# Tuning an antibody Fv against a DUF3788 family protein

The target, a DUF3788 family protein from Myxococcota: MNAEHPDAVWREAFTQLRATLGQEGWTVYRSRNGVKARWRWLSVGLKHKPTRDGAPPWRARLRDGFPRYLVTETRADEPLAALGPVIEEARDVARFCDGRLGLVANPSKSWLGHRVWQAVRPVKRRK

The starting Fv: VH: EVQLQESGPSLVKPSQTLSLTCSVTGDSVTKGSGSWIRKFPGNKLEYMGYIPKYGFTDYHPSLKSRISITRDTSKNQYYLQLNSVTTEDTATYYCARIRDGYWGQGTSVTVSS VL: DIVLTQSPATLSVTPGDSVSLSCRASQSVVFTLHWYQQKSHESPRLLIKYATTLQSGIPSRFSGSGSGTDFTLSINSVETEDFGMYFCQQSYESPYTFGGGTKLEIK

Here is the predicted structure of the unmutated complex.
């Protein structure tokens, strides 16, 4: 990979995220300091976050947007190696939720099940 | 340092159900996806299916009618059931946390009368 | 299903040679292509993940390149412990699939 220039790195990550999650109904966009994909209340994000302890600087995260739980995080020395595992988990989570949104009666036994329960309740202005 | 170990019968008769267990140490089965892979004579690998950490299984279409992948969180184990086996199911069976790069040692299963 | 075609099927070399193994996908797998080594009577060992990333603990003489449909595993200066089978595997689209393998053997 010849991704020495910061813009080229983000463009590659954006392209690959669109080629994967973007084909499965996720909205992919660039942010000021990263690349993101969103599907309903879920988000995937890639950022460059060097640390003083020398941990791998590329950080990918899958988040539940309500109340912003961190579902998983991967760090790697290369951006796509951080992003890959998170994309794979995001697909698993989205597939679990997509087929069950209207059928989940009381998902309180897990944080994800709780989120799906919150999302399917008609008592709020959820948009 | 996640470790996986397969266990089960090495010989199964045609038409019976093959049942294998994967014992996991070093991490919970709820924190990653469990996969089953088999290697046929002749060094061909087949990805049979997986159970993601949220429990929704995915199976190879050719096996979908006769395969079941499950887990038990209290015993920290994955399971494979393959119904109605034939001699073509003779293979070495592996469990894996393939996304993390952890593989069991494999268990050889022969389907024979 | 995405078919992964590996070539050559067998590669005979002497220790010290540098080699390249090919994996071609029947449709784009974007970057979620992985390389494994399997020696006789052992489990597969992950070498390269996500096309280019060396797995922790794998010697730096191994490297991966490519994207989309064409991928290459390179071994710079083959050592005697490197002989065995090599497989590519895609995790882009279910069902996940493996290539047919390349046997690396001593000449």
């Amino acid at each position: 990979m010849n991704a020495e220039h910061p813009d080229a790195v983000w463009r590659e990550a954006f392209t690959q995220l669109r080629a994967t999650l973007g084909q499965e109904g996720w909205t992919v966009y660039r942010s000021r300091n990263g690349v993101k994909a969103r599907w309903r209340w879920l988000s995937v994000g890639l950022k460059h976050k060097p640390t003083r302890d020398g941990a791998p600087p590329w950080r990918a995260r899958l988040r539940d947007g309500f109340p912003r739980y961190l579902v998983t995080e991967t760090r790697a020395d290369e951006p796509l190696a951080a992003l890959g595992p998170v994309i794979e988990e995001a697909r698993d989570v989205a597939r679990f939720c997509d087929g069950r949104l209207g059928l989940v009666a009381n998902p309180s036994k897990s944080w994800l099940g709780h989120r799906v329960w919150q999302a399917v309740r008609p008592v709020k202005r959820r948009k | 340092e996640v470790q996986l170990q397969e266990s089960g019968p090495s010989l199964v008769k045609p038409s019976q159900t093959l049942s294998l267990t994967c014992s996991v140490t070093g991490d919970s089965v709820t924190k990653g996806s469990g996969s089953w892979i088999r290697k046929f004579p002749g060094n061909k690998l087949e990805y049979m299916g997986y159970i993601p950490k949220y429990g929704f299984t995915d199976y190879h279409p050719s096996l979908k009618s006769r395969i079941s992948i499950t887990r038990d969180t209290s015993k920290n184990q994955y399971y494979l059931q393959l119904n109605s086996v034939t001699t073509e199911d003779t293979a070495t069976y592996y469990c894996a946390r393939i996304r993390d790069g952890y593989w069991g040692q494999g268990t050889s299963v022969t389907v024979s009368s | 299903d995405i078919v992964l075609t590996q070539s050559p099927a067998t590669l005979s070399v002497t220790p010290g040679d540098s080699v390249s193994l090919s994996c071609r996908a029947s449709q784009s797998v974007v970057f979620t292509l992985h390389w494994y080594q399997q020696k006789s009577h052992e489990s597969p060992r992950l070498l390269i993940k996500y096309a280019t990333t060396l797995q922790s603990g794998i010697p730096s003489r191994f490297s991966g390149s490519g994207s989309g449909t064409d991928f290459t595993l390179s071994i710079n200066s083959v050592e005697t412990e490197d002989f065995g089978m090599y497989f590519c595997q895609q995790s882009y689209e279910s069902p996940y699939t493996f290539g047919g393998g390349t046997k690396l053997e001593i000449k």

The site is mostly helical. Its main stretch runs from Leu80 to Phe96 and includes the acidic Glu88, Glu89 and Asp92, with Gln16, Ala19 and Thr20 alongside and Glu78 on a nearby loop.

Binder residues carry H: or L: for the heavy or light chain, and unprefixed residues are the target's. Numbering is sequential along each chain. All structures and binding outcomes here come from a prediction model, and none has been measured. Each mutant is built on and compared with the baseline, meaning the best design so far.

## 1. L:T53M

L:Thr53, in CDR-L2, hydrogen-bonds to Glu78 and rests against Ala81. Predicted affinity after L:T53M is reduced, so the starting design remains the baseline.

Methionine keeps the Ala81 contact but has no hydroxyl for Glu78. My guess is that its longer side chain fits poorly at this edge of the site.

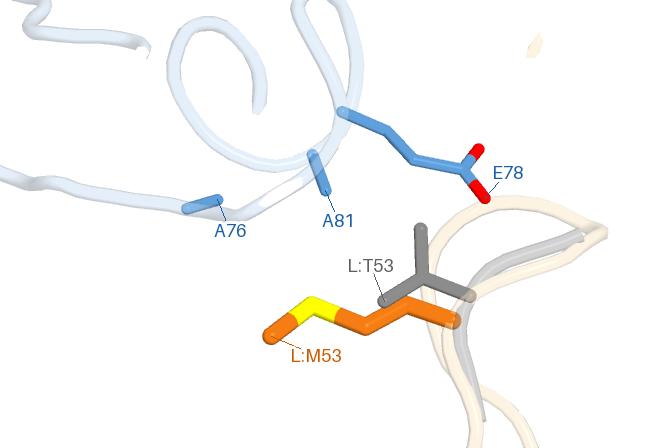
L:T53M beside Glu78 and Ala81, with the old side chain gray, the new one orange and target residues blue. Only one of the repeated predictions is pictured each time, with dashes for its possible hydrogen bonds; a bond that most other predictions lack is treated as absent in the text.

## 2. H:K53D and H:R99I

H:Lys53, in CDR-H2, forms a salt bridge with Glu89, while H:Arg99, in CDR-H3, bridges to Glu88 and Asp92. Carrying both mutations, the binder is predicted to be severely impaired, and the pair is dropped.

The model cannot place this mutant reliably. Removing two positive charges and adding a negative one opposite an acidic patch is a likely cause, though I can't divide the blame.

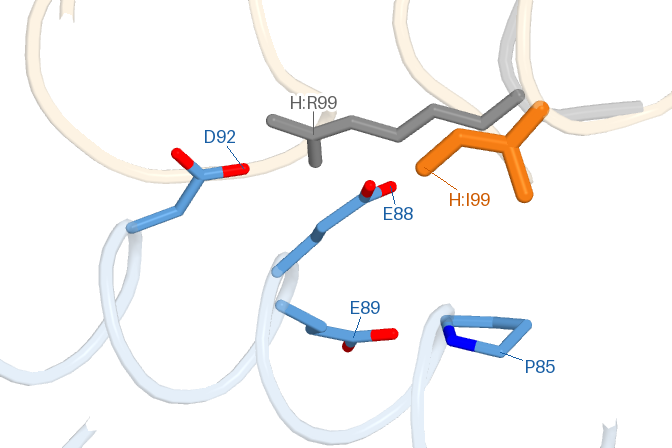
H:R99I near Glu88, Glu89 and Asp92, with the mutant laid onto the earlier design's pose.

## 3. H:P52M

H:Pro52, in CDR-H2, lies against Asp92. Next to the baseline, the H:P52M mutant is predicted to bind better, and it becomes the new baseline.

Methionine touches the same residue. Elsewhere, L:Tyr92 gains packing against Arg91 and L:Thr52 loses its hydrogen bond to Glu78. Replacing a rigid proline may let the loop settle differently, but the contacts offer no clear explanation.

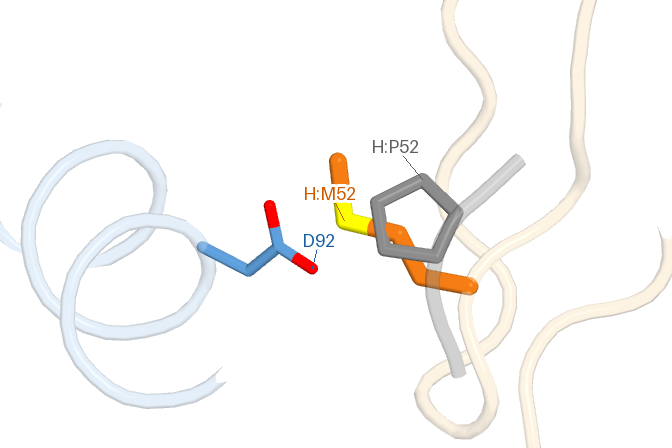
H:P52M next to Asp92.

## 4. H:F56L and L:V30I

H:Phe56, in CDR-H2, meets Phe96, and L:Val30, in CDR-L1, touches Ala19 and Thr20. I'd call this pair a loser for predicted binding, so neither mutation stays.

H:Leu56 still reaches Phe96, while L:Ile30 keeps only Thr20. Nearby contacts shuffle, with H:Tyr54 leaving Glu89 and L:Thr52 regaining Glu78. Leucine may be a poorer partner for Phe96 than another aromatic ring, but this mutant doesn't isolate that.

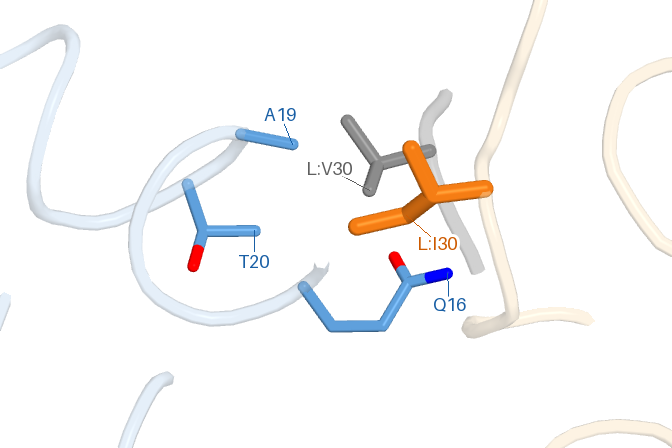
L:V30I beside Gln16, Ala19 and Thr20.

## 5. L:V30I and L:Y92D

The mutation at L:Val30, by Ala19 and Thr20, now comes with one in CDR-L3. There, L:Tyr92 leans on Thr20 and Arg91 and hydrogen-bonds to Arg91 through its backbone. We'd expect this mutant to bind about on par with the baseline, which stays.

L:Ile30 holds both of valine's contacts. L:Asp92 keeps the backbone bond and trades ring packing for a salt bridge with Arg91, plausibly an even exchange. The apparent tolerance of L:V30I also makes H:F56L the likelier culprit in mutant 4.

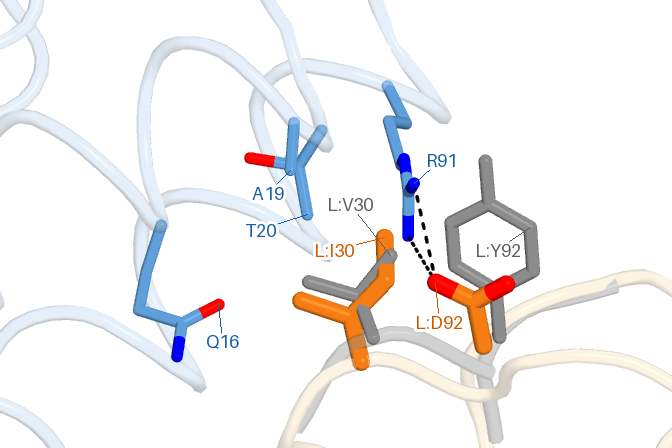
L:V30I and L:Y92D with Ala19, Thr20 and Arg91.

## 6. H:I98R and H:R99F

These are neighbors in CDR-H3. H:Ile98 has no lasting target contact, and H:Arg99 pairs with Glu88 and Asp92. Compared with the baseline, the two mutations produce tighter predicted binding, and both carry forward.

H:Arg98 takes over both salt bridges, while H:Phe99 spreads across Pro85, Glu88 and Glu89. H:Lys53 and H:Tyr54 lose contact with Glu89. The loop seems to gain from keeping its positive charge while adding a broad packing surface, so the credit goes to the pair.

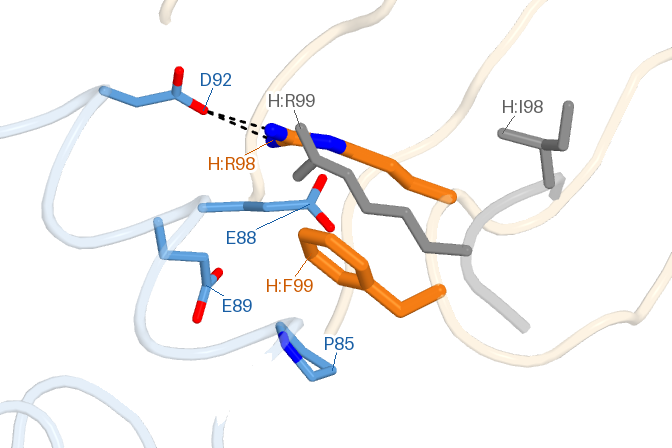
H:I98R and H:R99F against Pro85, Glu88, Glu89 and Asp92.

## 7. L:T53A

In this baseline, L:Thr53 hydrogen-bonds to Glu78 and touches both it and Ala81. Predicted affinity after L:T53A is essentially unchanged, and threonine stays.

Alanine only grazes those two residues, and H:Lys53 recovers its salt bridge with Glu89. The Glu78 hydrogen bond looks dispensable, which favors bulk as the explanation for methionine's result.

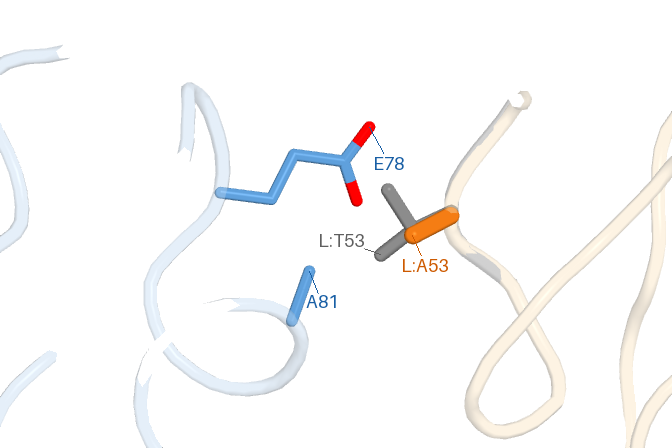
L:T53A near Glu78 and Ala81.

## 8. H:S33G and L:Y50V

H:Ser33, in CDR-H1, just brushes Glu89. L:Tyr50, in CDR-L2, covers Ala81, Gly84, Pro85 and Glu88 and hydrogen-bonds to Glu88. With both mutations, predicted binding is badly impaired, so they are discarded.

No trustworthy pose emerges. I suspect L:Y50V, since small residues such as alanine and glycine leave a flat patch of helix that suits a ring. Valine has neither that reach nor a hydroxyl.

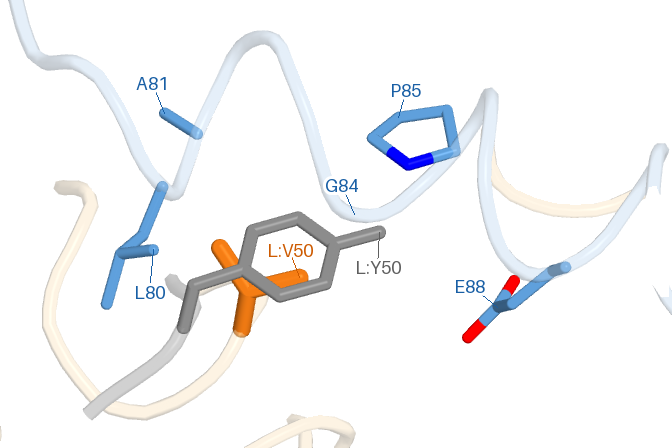
L:Y50V opposite Ala81, Gly84, Pro85 and Glu88.

## 9. H:F99M and L:T52I

H:Phe99 sits on Pro85, Glu88 and Glu89, while L:Thr52, in CDR-L2, scarcely reaches Glu78. Next to the baseline, this mutant is predicted to bind far worse and is set aside.

H:Met99 keeps only a glancing contact with Glu88, and H:Arg98 loses its bridge to that residue. L:Ile52 presses against Glu78, and H:Lys53 again pairs with Glu89. Losing the ring's packing probably hurts, although putting a hydrophobic side chain beside the Glu78 carboxylate could also contribute.

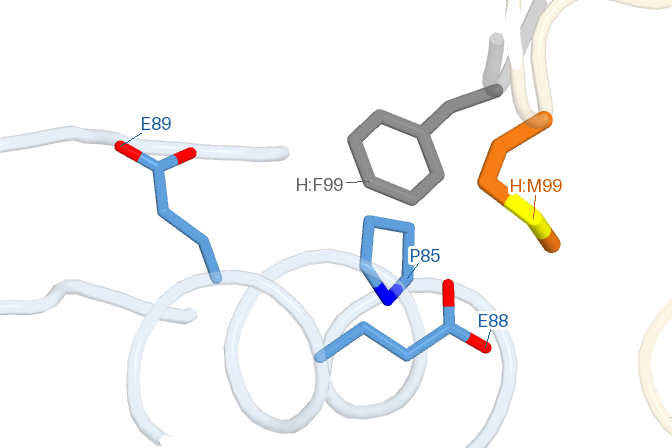
H:F99M beside Pro85, Glu88 and Glu89.

## 10. L:V30L

L:Val30 currently touches only Thr20. I'd call L:V30L neutral for predicted binding, so valine stays.

Leucine contacts Ala19 instead. H:Phe56 picks up Val120, while the bridge from H:Arg98 to Glu88 and the packing of L:Tyr92 on Arg91 drop out. This peripheral position seems to accept several aliphatic shapes.

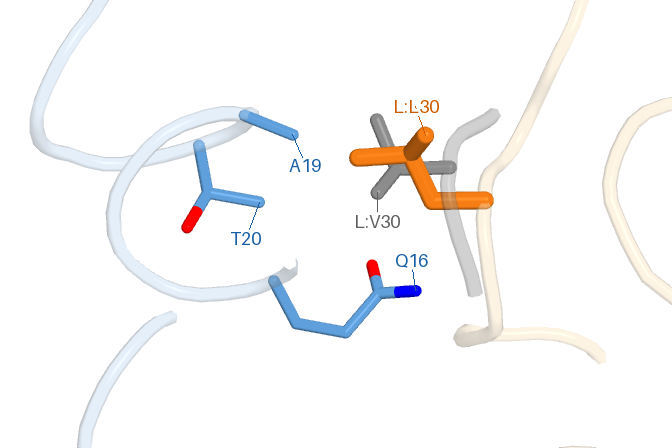
L:V30L near Ala19 and Thr20.

## 11. L:Y50I and L:E93Y

L:Tyr50 lies along the helix from Ala81 to Glu88, and L:Glu93, in CDR-L3, makes only marginal contact with Arg91. We'd expect this mutant to bind much more weakly than the baseline, and it goes no further.

Again the model finds no dependable pose. Both mutants that put a branched aliphatic residue at L:50 end this way, which suggests the tyrosine matters. Neither tests it alone, and removing an acid near Arg91 may add to the damage here.

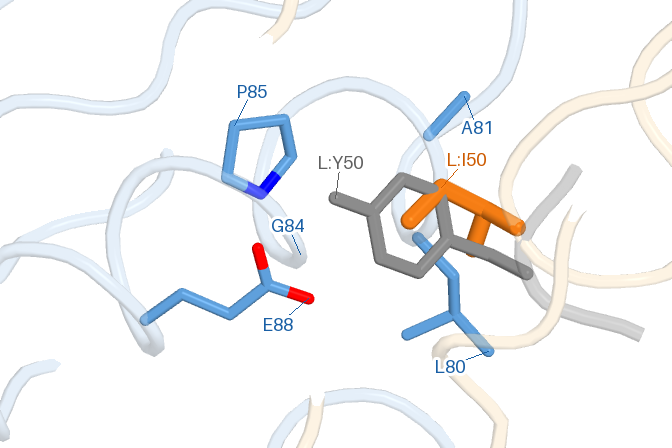
L:Y50I facing Ala81, Gly84, Pro85 and Glu88.

## 12. L:F31W and L:Y92L

L:Phe31, in CDR-L1, nestles among Gln16, Leu80, Gly84 and Ile87. L:Tyr92 holds Arg91 through packing and its backbone hydrogen bond. Together the mutations produce far looser predicted binding, and both are rejected.

Tryptophan adds Thr20, Leu83 and a hydrogen bond to the Leu80 backbone, but leaves Gly84. L:Leu92 retains only the backbone bond. The larger ring may sit awkwardly despite its extra contacts, and leucine, unlike aspartate, offers Arg91 no charge to make up for lost packing.

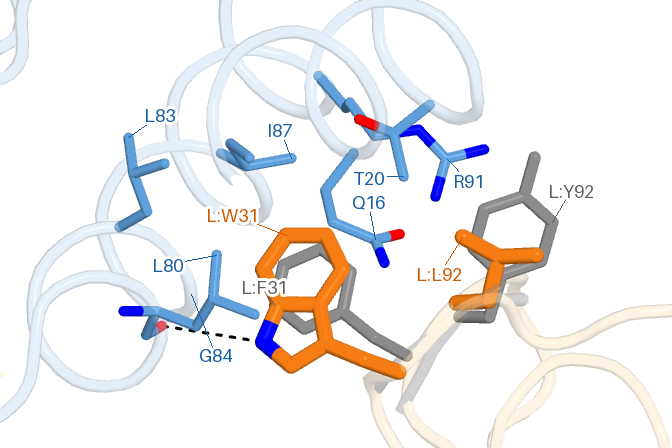
L:F31W and L:Y92L with Gln16, Thr20, Leu80, Leu83, Gly84, Ile87 and Arg91.

## 13. H:Y54W and L:T32F

H:Tyr54, in CDR-H2, now rests on Val71, and L:Thr32, in CDR-L1, hardly touches Glu88. Predicted affinity after these mutations is improved, making this the new baseline.

H:Trp54 settles on the hydrophobic Val93 and Leu112. L:Phe32 reaches Thr20, Gly84, Ile87 and Glu88, and H:Lys53 regains its Glu89 salt bridge. Both rings plausibly fill underused space, though their separate contributions are unknown.

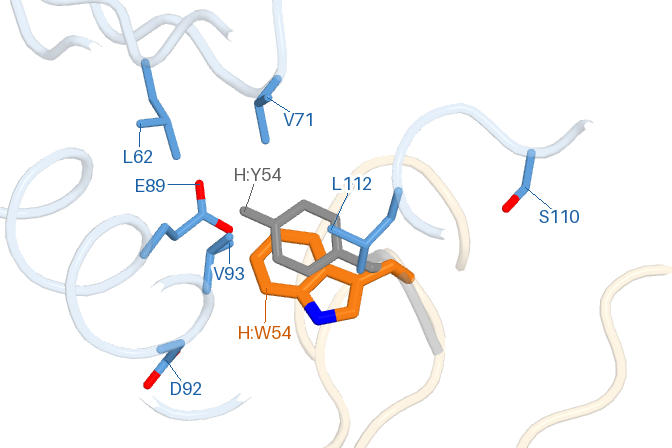
H:Y54W with Val71, Val93 and Leu112 among the surrounding target residues.

## 14. L:Y92P and L:Y96L

Both positions are in CDR-L3. L:Tyr92 contacts Thr20 and Arg91, and L:Tyr96 hydrogen-bonds to Glu88. Carrying the pair, the binder is impaired in predicted binding, so the baseline stands.

L:Pro92 preserves the backbone bond to Arg91 but none of the packing. L:Leu96 has no persistent target contact, and L:Tyr50 slips off Ala81. The lost contacts could explain this, as could proline's constraint on the loop.

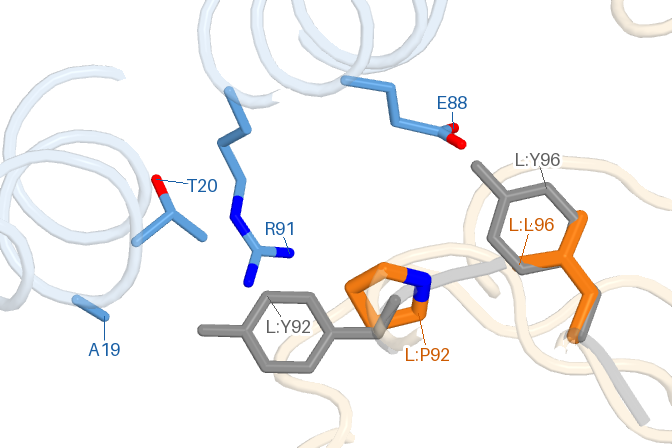
L:Y92P and L:Y96L near Thr20, Glu88 and Arg91.

## 15. L:T53S and L:Y96L

The mutation at L:Tyr96, a hydrogen-bond partner of Glu88, is now paired with one at L:Thr53, which contacts Glu78 and Ala81. This mutant is predicted to bind about as well as the baseline and is not adopted.

Serine keeps the Glu78 hydrogen bond without the packing, and L:Leu96 again stays clear of the target. Glu88 can apparently spare one of its several partners, which points toward L:Y92P as the main problem in mutant 14.

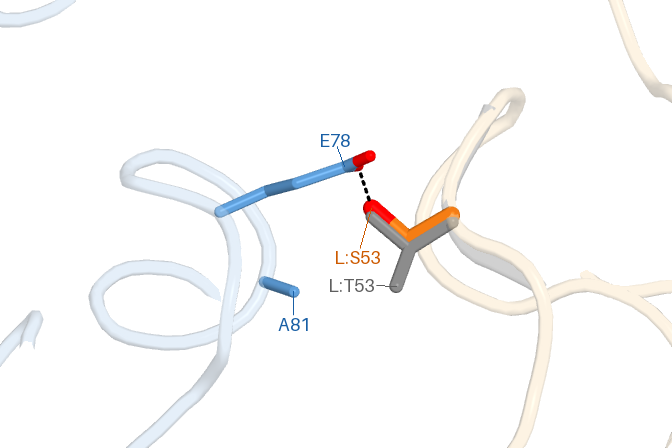
L:T53S beside Glu78 and Ala81.

## 16. L:F31Y and L:K49S

L:Phe31 sits among Gln16, Leu80, Gly84 and Ile87, while the framework residue L:Lys49 only skims Ala81. I'd call the pair neutral for predicted binding, and the baseline is unchanged.

L:Tyr31 still touches Gln16 and Leu80, and exchanges its other packing for hydrogen bonds to the backbone of Leu80 and Gly84. L:Ser49 makes no steady contact, and L:Tyr50 loses Ala81. The polar gains may roughly offset the packing losses.

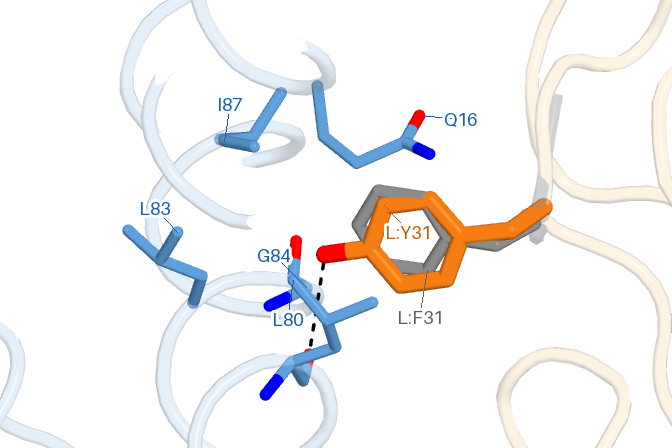
L:F31Y among Gln16, Leu80, Gly84 and Ile87.

## 17. H:S33G

H:Ser33, with its faint Glu89 contact, is now mutated alone. We'd expect binding on par with the baseline's, so serine stays.

Glycine has no stable contact. H:Lys53 gains a hydrogen bond to the Val71 backbone, while H:Arg98 and L:Tyr96 lose their bonds to Glu88. Although the baseline has changed since mutant 8, this result strengthens the case against L:Y50V there.

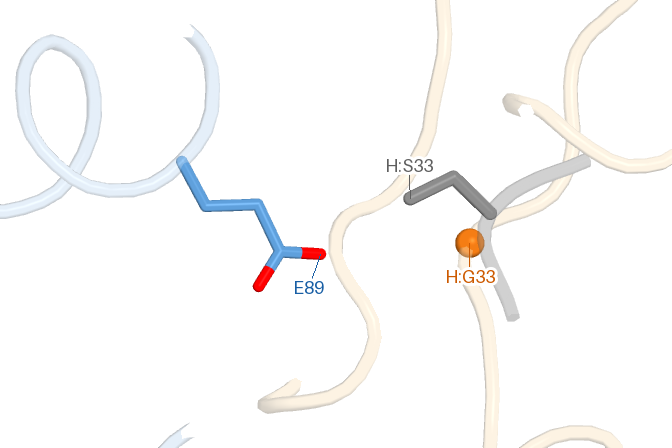
H:S33G near Glu89.

## What this target wants

The best design is mutant 13, which carries H:P52M, H:Y54W, H:I98R, H:R99F and L:T32F. It has a confidently modelled interface and is predicted to bind far better than the start.

Its sequence: VH: EVQLQESGPSLVKPSQTLSLTCSVTGDSVTKGSGSWIRKFPGNKLEYMGYIMKWGFTDYHPSLKSRISITRDTSKNQYYLQLNSVTTEDTATYYCARRFDGYWGQGTSVTVSS VL: DIVLTQSPATLSVTPGDSVSLSCRASQSVVFFLHWYQQKSHESPRLLIKYATTLQSGIPSRFSGSGSGTDFTLSINSVETEDFGMYFCQQSYESPYTFGGGTKLEIK

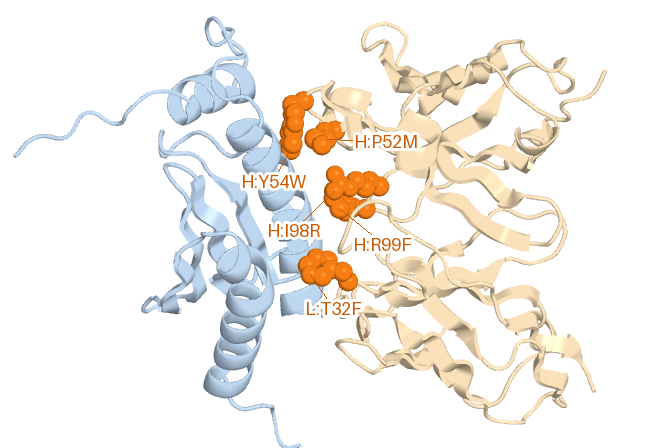
The final complex, with the target pale blue, the binder pale orange and side chains that differ from the start as orange spheres.

The predictions favor positive charge opposite the acidic patch, with H:Arg98 facing Glu88 and Asp92 and H:Lys53 facing Glu89. Individual bridges come and go at little apparent cost, but the mutant that strips out both basic residues at this patch loses its pose. H:Tyr50 and L:Ser91 add hydrogen bonds to the acids, and methionine is preferred to proline at H:52.

They also favor aromatic rings along the helix. L:Tyr50 and H:Phe99 cover the area around Pro85, and L:Phe31 and L:Phe32 cover Gly84 and Ile87. Further along, H:Trp54 meets Val93 and Leu112, and H:Phe56 meets Phe96. Arg91 seems to accept either tyrosine packing or an aspartate salt bridge from L:92, with L:Glu93 pairing with Arg91 and Arg95.

The modelled edges are more forgiving, with room for valine, isoleucine or leucine at L:30 and small residues at L:53. The predictions argue against methionine at L:53, aliphatic replacements for the rings at L:50, H:56 and H:99, tryptophan at L:31, and leucine or proline at L:92. All of those warnings except the first come from double mutants, so treat them as inferences.